Researcher: The target is a bacterial DUF2493 domain-containing protein. Where does our 65-residue minibinder sit on it?

Modeller: Along a strand near the target's C-terminus and against the neighbouring helices and loops. The structures and binding outcomes here are all computed predictions, not measurements.

Researcher: The target sequence is: MKSIAVIGSRTFADYGLLEETLVDYQISKLISGGAKGADSLAERYATNHGIELVVFKPDWKKYGRGAGPIRNRDIVDAADLVIAFWDGKSKGTKSALDYAEQKNKQVIIKLITNP

The starting binder is: NLMLLKVIITISVKGVTREEFERQKDIDLAFIQKTFGYSLVSEGEIKKKGERYSAEFILVVEVEQ

In silico complex, binder last:
Amino acid sequence: MKSIAVIGSRTFADYGLLEETLVDYQISKLISGGAKGADSLAERYATNHGIELVVFKPDWKKYGRGAGPIRNRDIVDAADLVIAFWDGKSKGTKSALDYAEQKNKQVIIKLITNP
Amino acid sequence: NLMLLKVIITISVKGVTREEFERQKDIDLAFIQKTFGYSLVSEGEIKKKGERYSAEFILVVEVEQ
Repeated sequence: MKSIAVIGSRTFADYGLLEETLVDYQISKLISGGAKGADSLAERYATNHGIELVVFKPDWKKYGRGAGPIRNRDIVDAADLVIAFWDGKSKGTKSALDYAEQKNKQVIIKLITNP
Repeated sequence: NLMLLKVIITISVKGVTREEFERQKDIDLAFIQKTFGYSLVSEGEIKKKGERYSAEFILVVEVEQ
């Protein structure tokens, strides 16, 4: 069983793709950032399947504008596997993927682009 | 020491023909390789599910330990 972090674009809305991606894994806990899009759909998946959900929200009071990136490090650090539903444009998702690489975390990128 | 980290990429596109997907797949794969410095190892088969074409790719990148 794996702890899986889901990251991705705030505009990601394809629950079917997310579900189809995650059903292949035995998930011990699902880790999310509490944002819209990929995060919200992952939280819904965890609830629907009785999976333990861990949410790391930004601490805006403590870190201000740096809260998002700092929170993303917590997400990646907690995961065995990081799955990103990425539009190829989101800088927050790119930054989290870069950090995952620096930490030698297993990564899967679900790239969804529009022609 | 440099080590190789494996990365799995899935490219998915809805509402296109197979020929359009093949073109978009090559564009997206080039974008990923340029953006992250990844090197392509293998291309999986193109799959269709409903209106969506997808393909899975294995890439590697050198990382420091």

Binder K6, on strand 1, only grazes target Q106. Does predicted binding rise after K6T?

Modeller: No, it stays about flat. Threonine also just brushes Q106, so neither side chain seems to contribute much. Only improvements carry forward, so the start remains the best design so far.

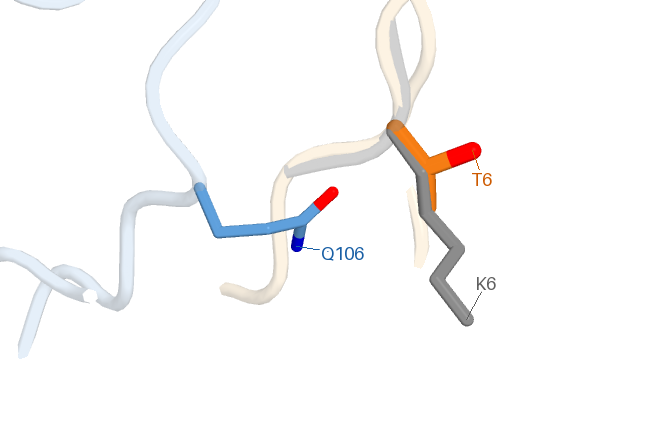
K6T beside target Q106, with the old side chain gray, the new one orange and target residues blue. Dashes in these pictures mark polar contacts in a single prediction; the text goes by what most predictions agree on, which may be fewer bonds.

Researcher: Binder I11, on strand 1, rests against target L111. Might I11R be expected to bind more poorly?

Modeller: Yes, far poorer binding is expected. Arginine hydrogen-bonds to target T113, but the L111 packing goes, along with binder S12's backbone bond to L111 and the salt bridges from binder K49 and R52 to target E20. A long, charged side chain probably unsettles this hydrophobic stretch.

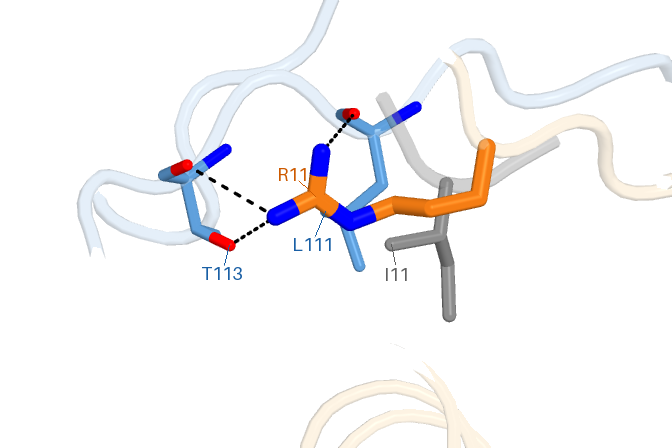
I11R with target L111 and T113.

Researcher: Binder Y38, in a loop, lightly touches target E101 and I109. Is the predicted effect of Y38N on affinity enhancing, neutral or detrimental?

Modeller: Strongly detrimental. Asparagine makes no lasting contact with the target. Tyrosine's faint contacts don't explain so large a drop.

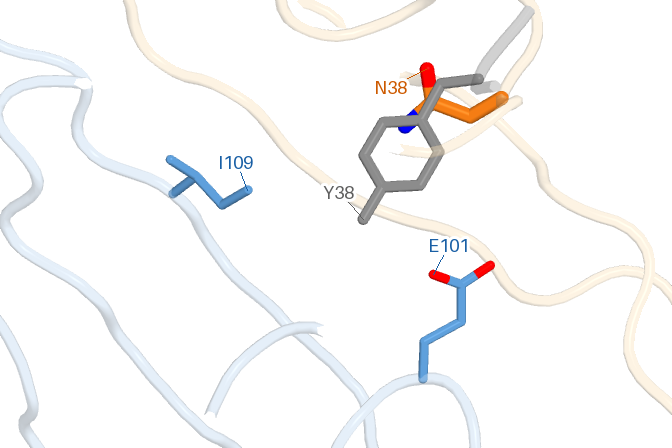
Y38N with target E101 and I109.

Researcher: Binder T35, on helix 1, leans on target K94. Is T35F a predicted upgrade over the best design so far?

Modeller: No, it's a large downgrade. Phenylalanine keeps K94 and reaches target W86, and binder V7 and Y38 gain contacts too. But binder F31 loses target G88, binder V61 loses target E101, and binder R52 loses target E20. The ring may be too bulky to fit without shifting its neighbours.

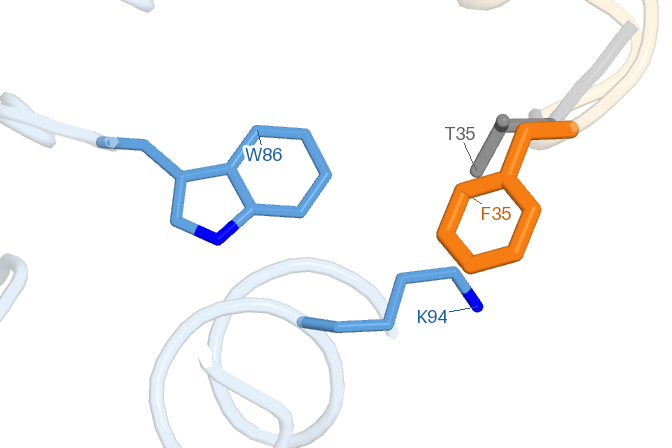
T35F with target W86 and K94.

Researcher: Binder T10, on strand 1, makes backbone hydrogen bonds with target I109 and L111, and both touches and hydrogen-bonds to target K110. Is modelled binding preserved, improved or reduced following T10K?

Modeller: Greatly reduced. Lysine keeps those backbone bonds and lies against target I108 and K110, but the hydrogen bond to K110 goes. Binder I11, S12 and R52 also lose contacts. Placing one positive charge beside another is the likely problem.

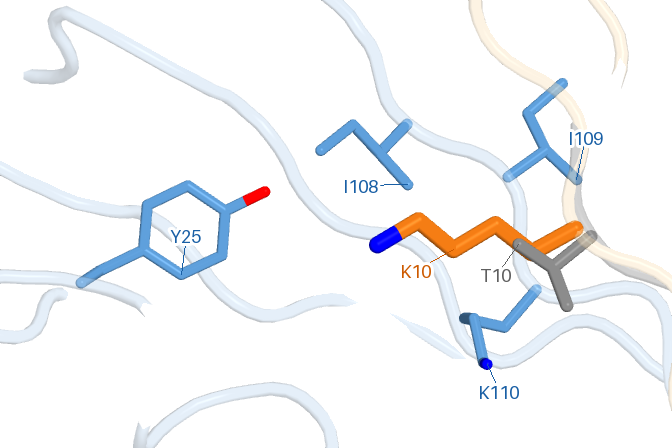
T10K with target Y25, I108, I109 and K110.

Researcher: Back to binder Y38 and its light touch on target E101 and I109. Does predicted binding rise after Y38S?

Modeller: No, it falls steeply. Serine holds no target contact, and binder R52 loses its salt bridge to target E20. With both small polar replacements faring badly, the ring may be supporting the binder's own shape.

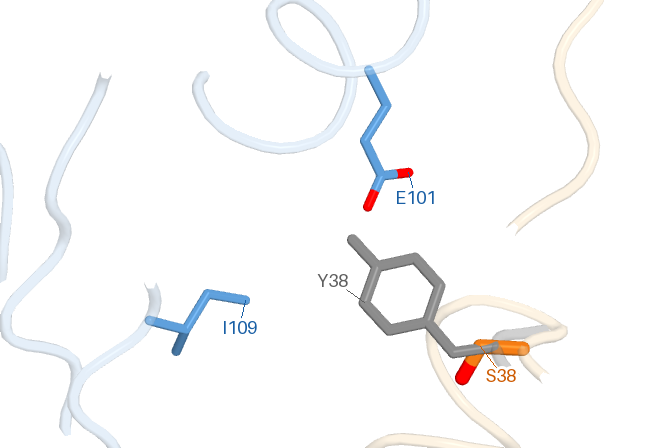
Y38S with target E101 and I109.

Researcher: Binder F36, on helix 1, nestles among target W86, K94, L97 and I109. Might the F36I candidate bind more poorly?

Modeller: Yes, much poorer binding is expected. Isoleucine retains W86 and K94 but misses L97 and I109, while binder V13, I32 and T35 lose packing. Being hydrophobic is apparently not enough, and this pocket seems to need the ring's reach.

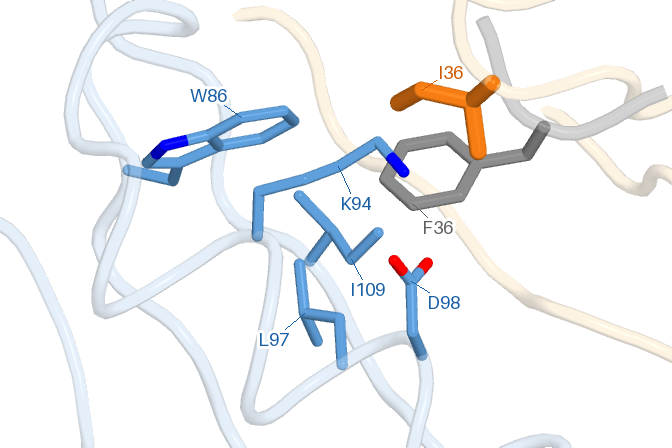
F36I with target W86, K94, L97, D98 and I109.

Researcher: Binder V63, on strand 4, sits against target N104. How would you classify the effect of V63M on computed affinity?

Modeller: Detrimental. Methionine leaves N104 for target E101 and Q102. Compact, branched valine probably suits this strand position better than a long, flexible chain.

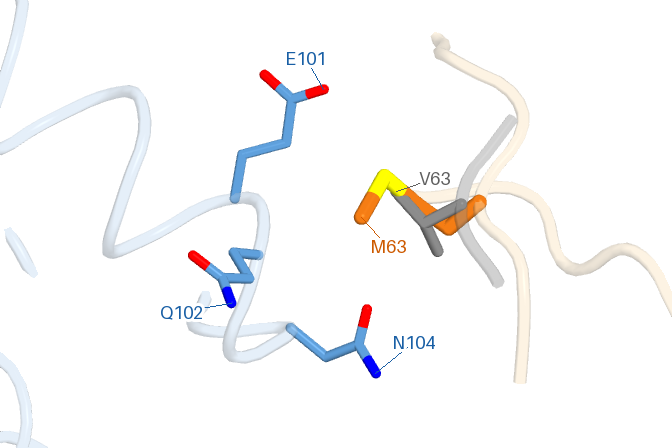
V63M with target E101, Q102 and N104.

Researcher: Binder D28, on helix 1, contacts target L111 and T113 and hydrogen-bonds to T113. Is D28L an upgrade for binding?

Modeller: No, a large downgrade is predicted. Leucine touches both residues, but its side chain cannot hydrogen-bond. Binder V13 also loses target P115, and binder R52 loses target E20. Aspartate's bond likely helps position the helix.

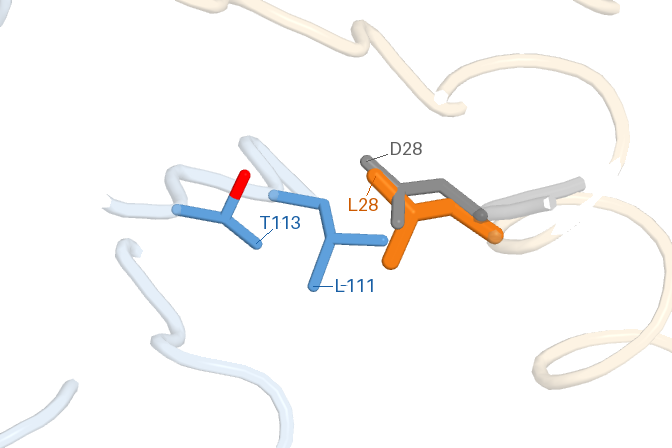
D28L with target L111 and T113.

Researcher: Binder I8, on strand 1, pairs its backbone with target V107 and I109, and its side chain meets target I108. Is binding preserved, improved or reduced following I8Y?

Modeller: Reduced, in the prediction. The backbone bonds survive, but the I108 packing does not. Isoleucine's branched shape probably fits its cross-strand neighbour better than a broad ring.

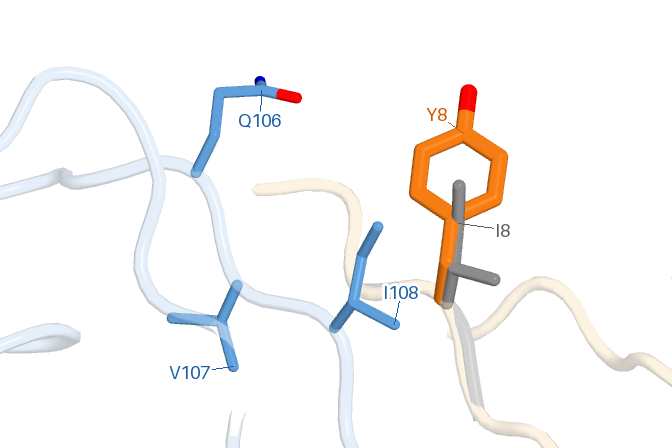
I8Y with target Q106, V107 and I108.

Researcher: Binder Q24, on helix 1, skims target T113 and P115. Does modelled binding rise after Q24F?

Modeller: No, it falls sharply. This candidate can't be placed reliably on the target, so there are no trustworthy contacts to explain why.

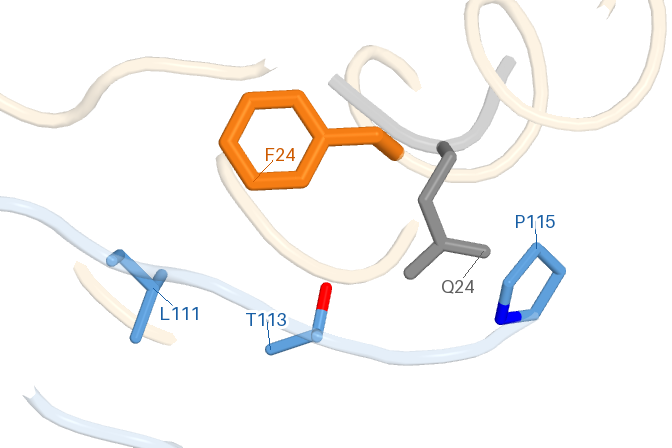
Q24F laid onto the earlier design's pose, with target L111, T113 and P115.

Researcher: Binder F31, on helix 1, lies against target W86 and G88. Might F31L be expected to bind more poorly?

Modeller: Yes, far more poorly. Leucine loses W86 and scarcely reaches G88, and binder R52's salt bridge to target E20 goes. A flat aromatic face likely covers the tryptophan and the glycine backbone in a way leucine cannot.

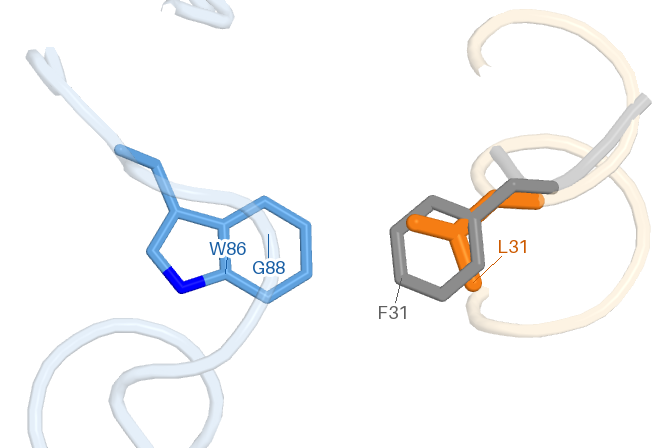
F31L with target W86 and G88.

Researcher: Return to binder T10, with its backbone pairing and its hydrogen bond to target K110. Is the predicted effect of T10E enhancing, neutral or detrimental?

Modeller: Enhancing. Glutamate keeps the backbone bonds and the K110 packing, and forms a salt bridge with that lysine. Charge complementarity would explain both this gain and the loss with T10K. The T10E candidate becomes the best design so far.

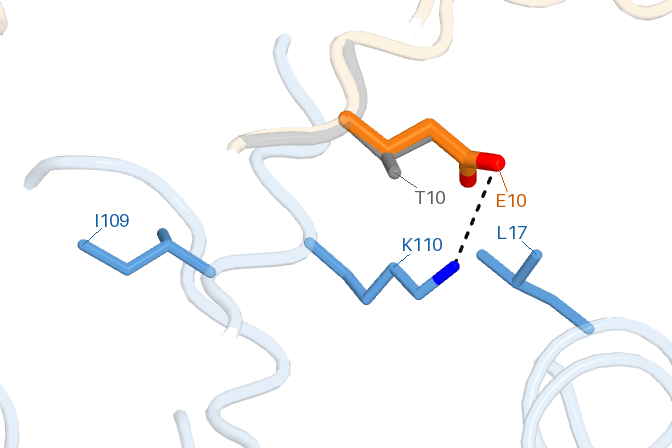
T10E with target L17, I109 and K110.

Researcher: Binder I9, on strand 1, presses against target I109. Is adding I9V an upgrade for predicted binding?

Modeller: Yes, it's an upgrade. Valine still meets I109, while binder V7 gains packing against target V107 and binder E64 gains a backbone hydrogen bond to target N104. A slightly smaller side chain may let the surfaces settle together. The best design so far is now T10E+I9V.

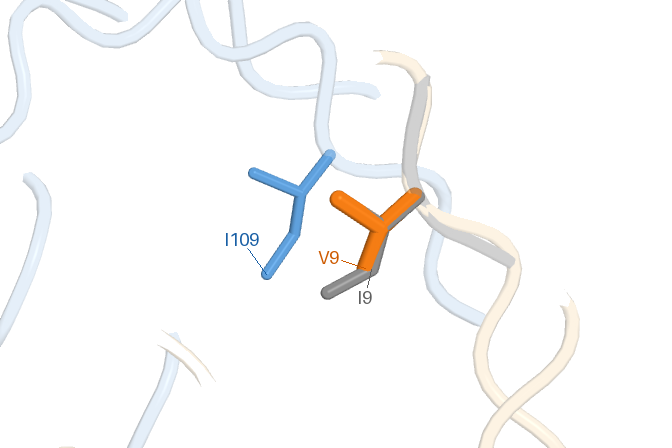
I9V with target I109.

Researcher: Binder L5, on strand 1, rests on target E101 and N104. Is modelled binding preserved, improved or reduced following L5D?

Modeller: Greatly reduced. Aspartate loses E101 and only brushes N104, and binder V63 and E64 both lose their hold on N104. Repulsion from E101 and the loss of leucine's nonpolar surface probably loosen this end.

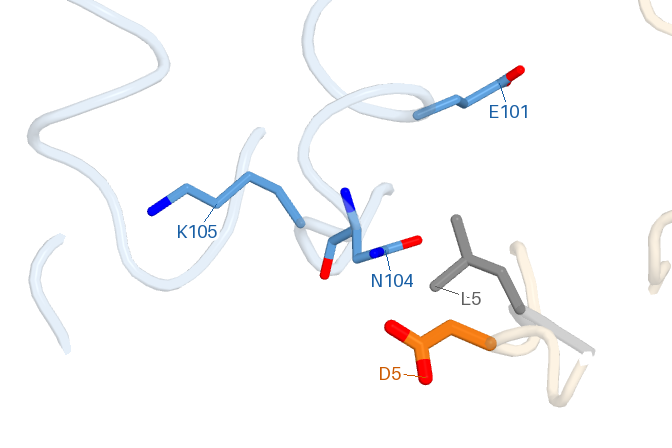
L5D with target E101, N104 and K105.

Researcher: Binder A55, on strand 4, has no consistent contact with the target. Does predicted binding rise after A55V?

Modeller: No, it stays roughly level. Valine doesn't engage the target either, which is probably why the mutation matters little. It isn't carried forward.

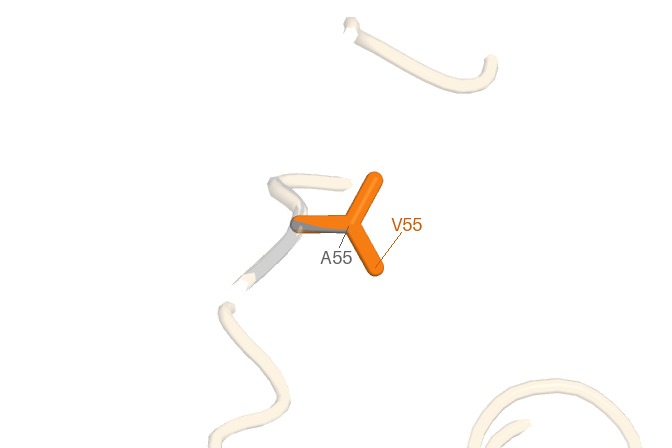
A55V, with no target residue close enough to be drawn.

Researcher: Binder E10 has its strand pairing and its salt bridge to target K110. Might E10M bind more poorly?

Modeller: Yes, poorer binding is expected. Methionine keeps the backbone bonds and touches target L17 and K110, but cannot form the salt bridge. The added nonpolar contact apparently doesn't repay the lost charge pairing.

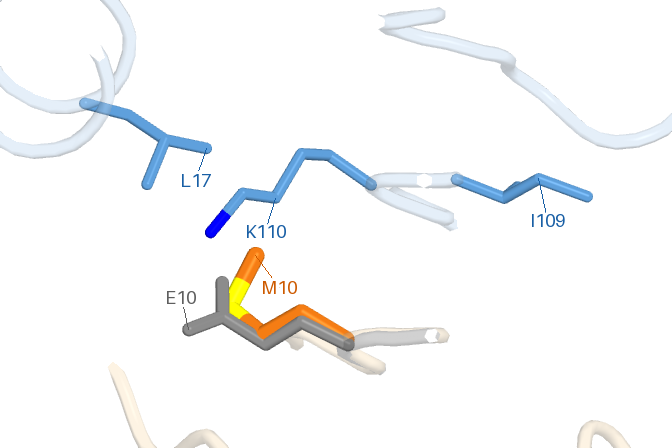
E10M with target L17, I109 and K110.

Researcher: Which design is best overall?

Modeller: T10E+I9V. It is predicted to bind far better than the start, and its interface is modelled with confidence. Its sequence is: NLMLLKVIVEISVKGVTREEFERQKDIDLAFIQKTFGYSLVSEGEIKKKGERYSAEFILVVEVEQ

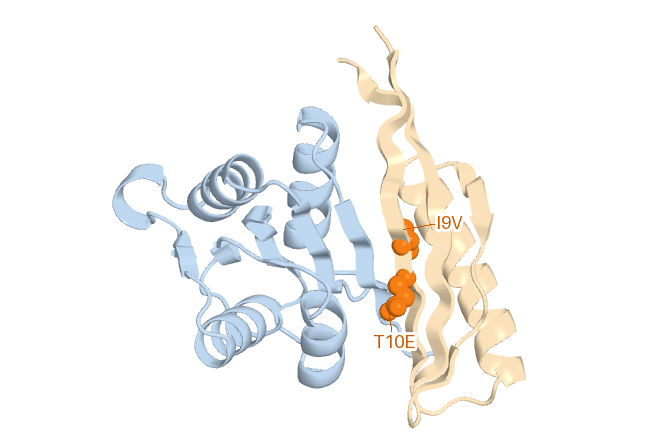
The whole final complex, with the target pale blue, the binder pale orange and the side chains that differ from the start as orange spheres.

Researcher: What does this target want from a binder?

Modeller: The predictions favor a binder strand whose positions 8, 10 and 12 pair backbone to backbone with target V107, I109 and L111. Along it, they favor branched hydrophobic residues at binder 8 and 11, valine over isoleucine at 9, and glutamate at 10 facing target K110. Binder L5 and a compact V63 suit the end near target N104.

On the binder's helix, they favor aromatic rings at 31 and 36 around target W86, a modest side chain at 35, and aspartate at 28 to hydrogen-bond with target T113. The best design also keeps salt bridges from binder K14, K49 and R52 to the acidic patch of target D14 and E20, though no mutation tests these directly.

In the binder, the predictions argue against positive charge at 10 or 11, aspartate at 5, bulky rings at 8, 24 or 35, and smaller replacements for F31, F36 or Y38.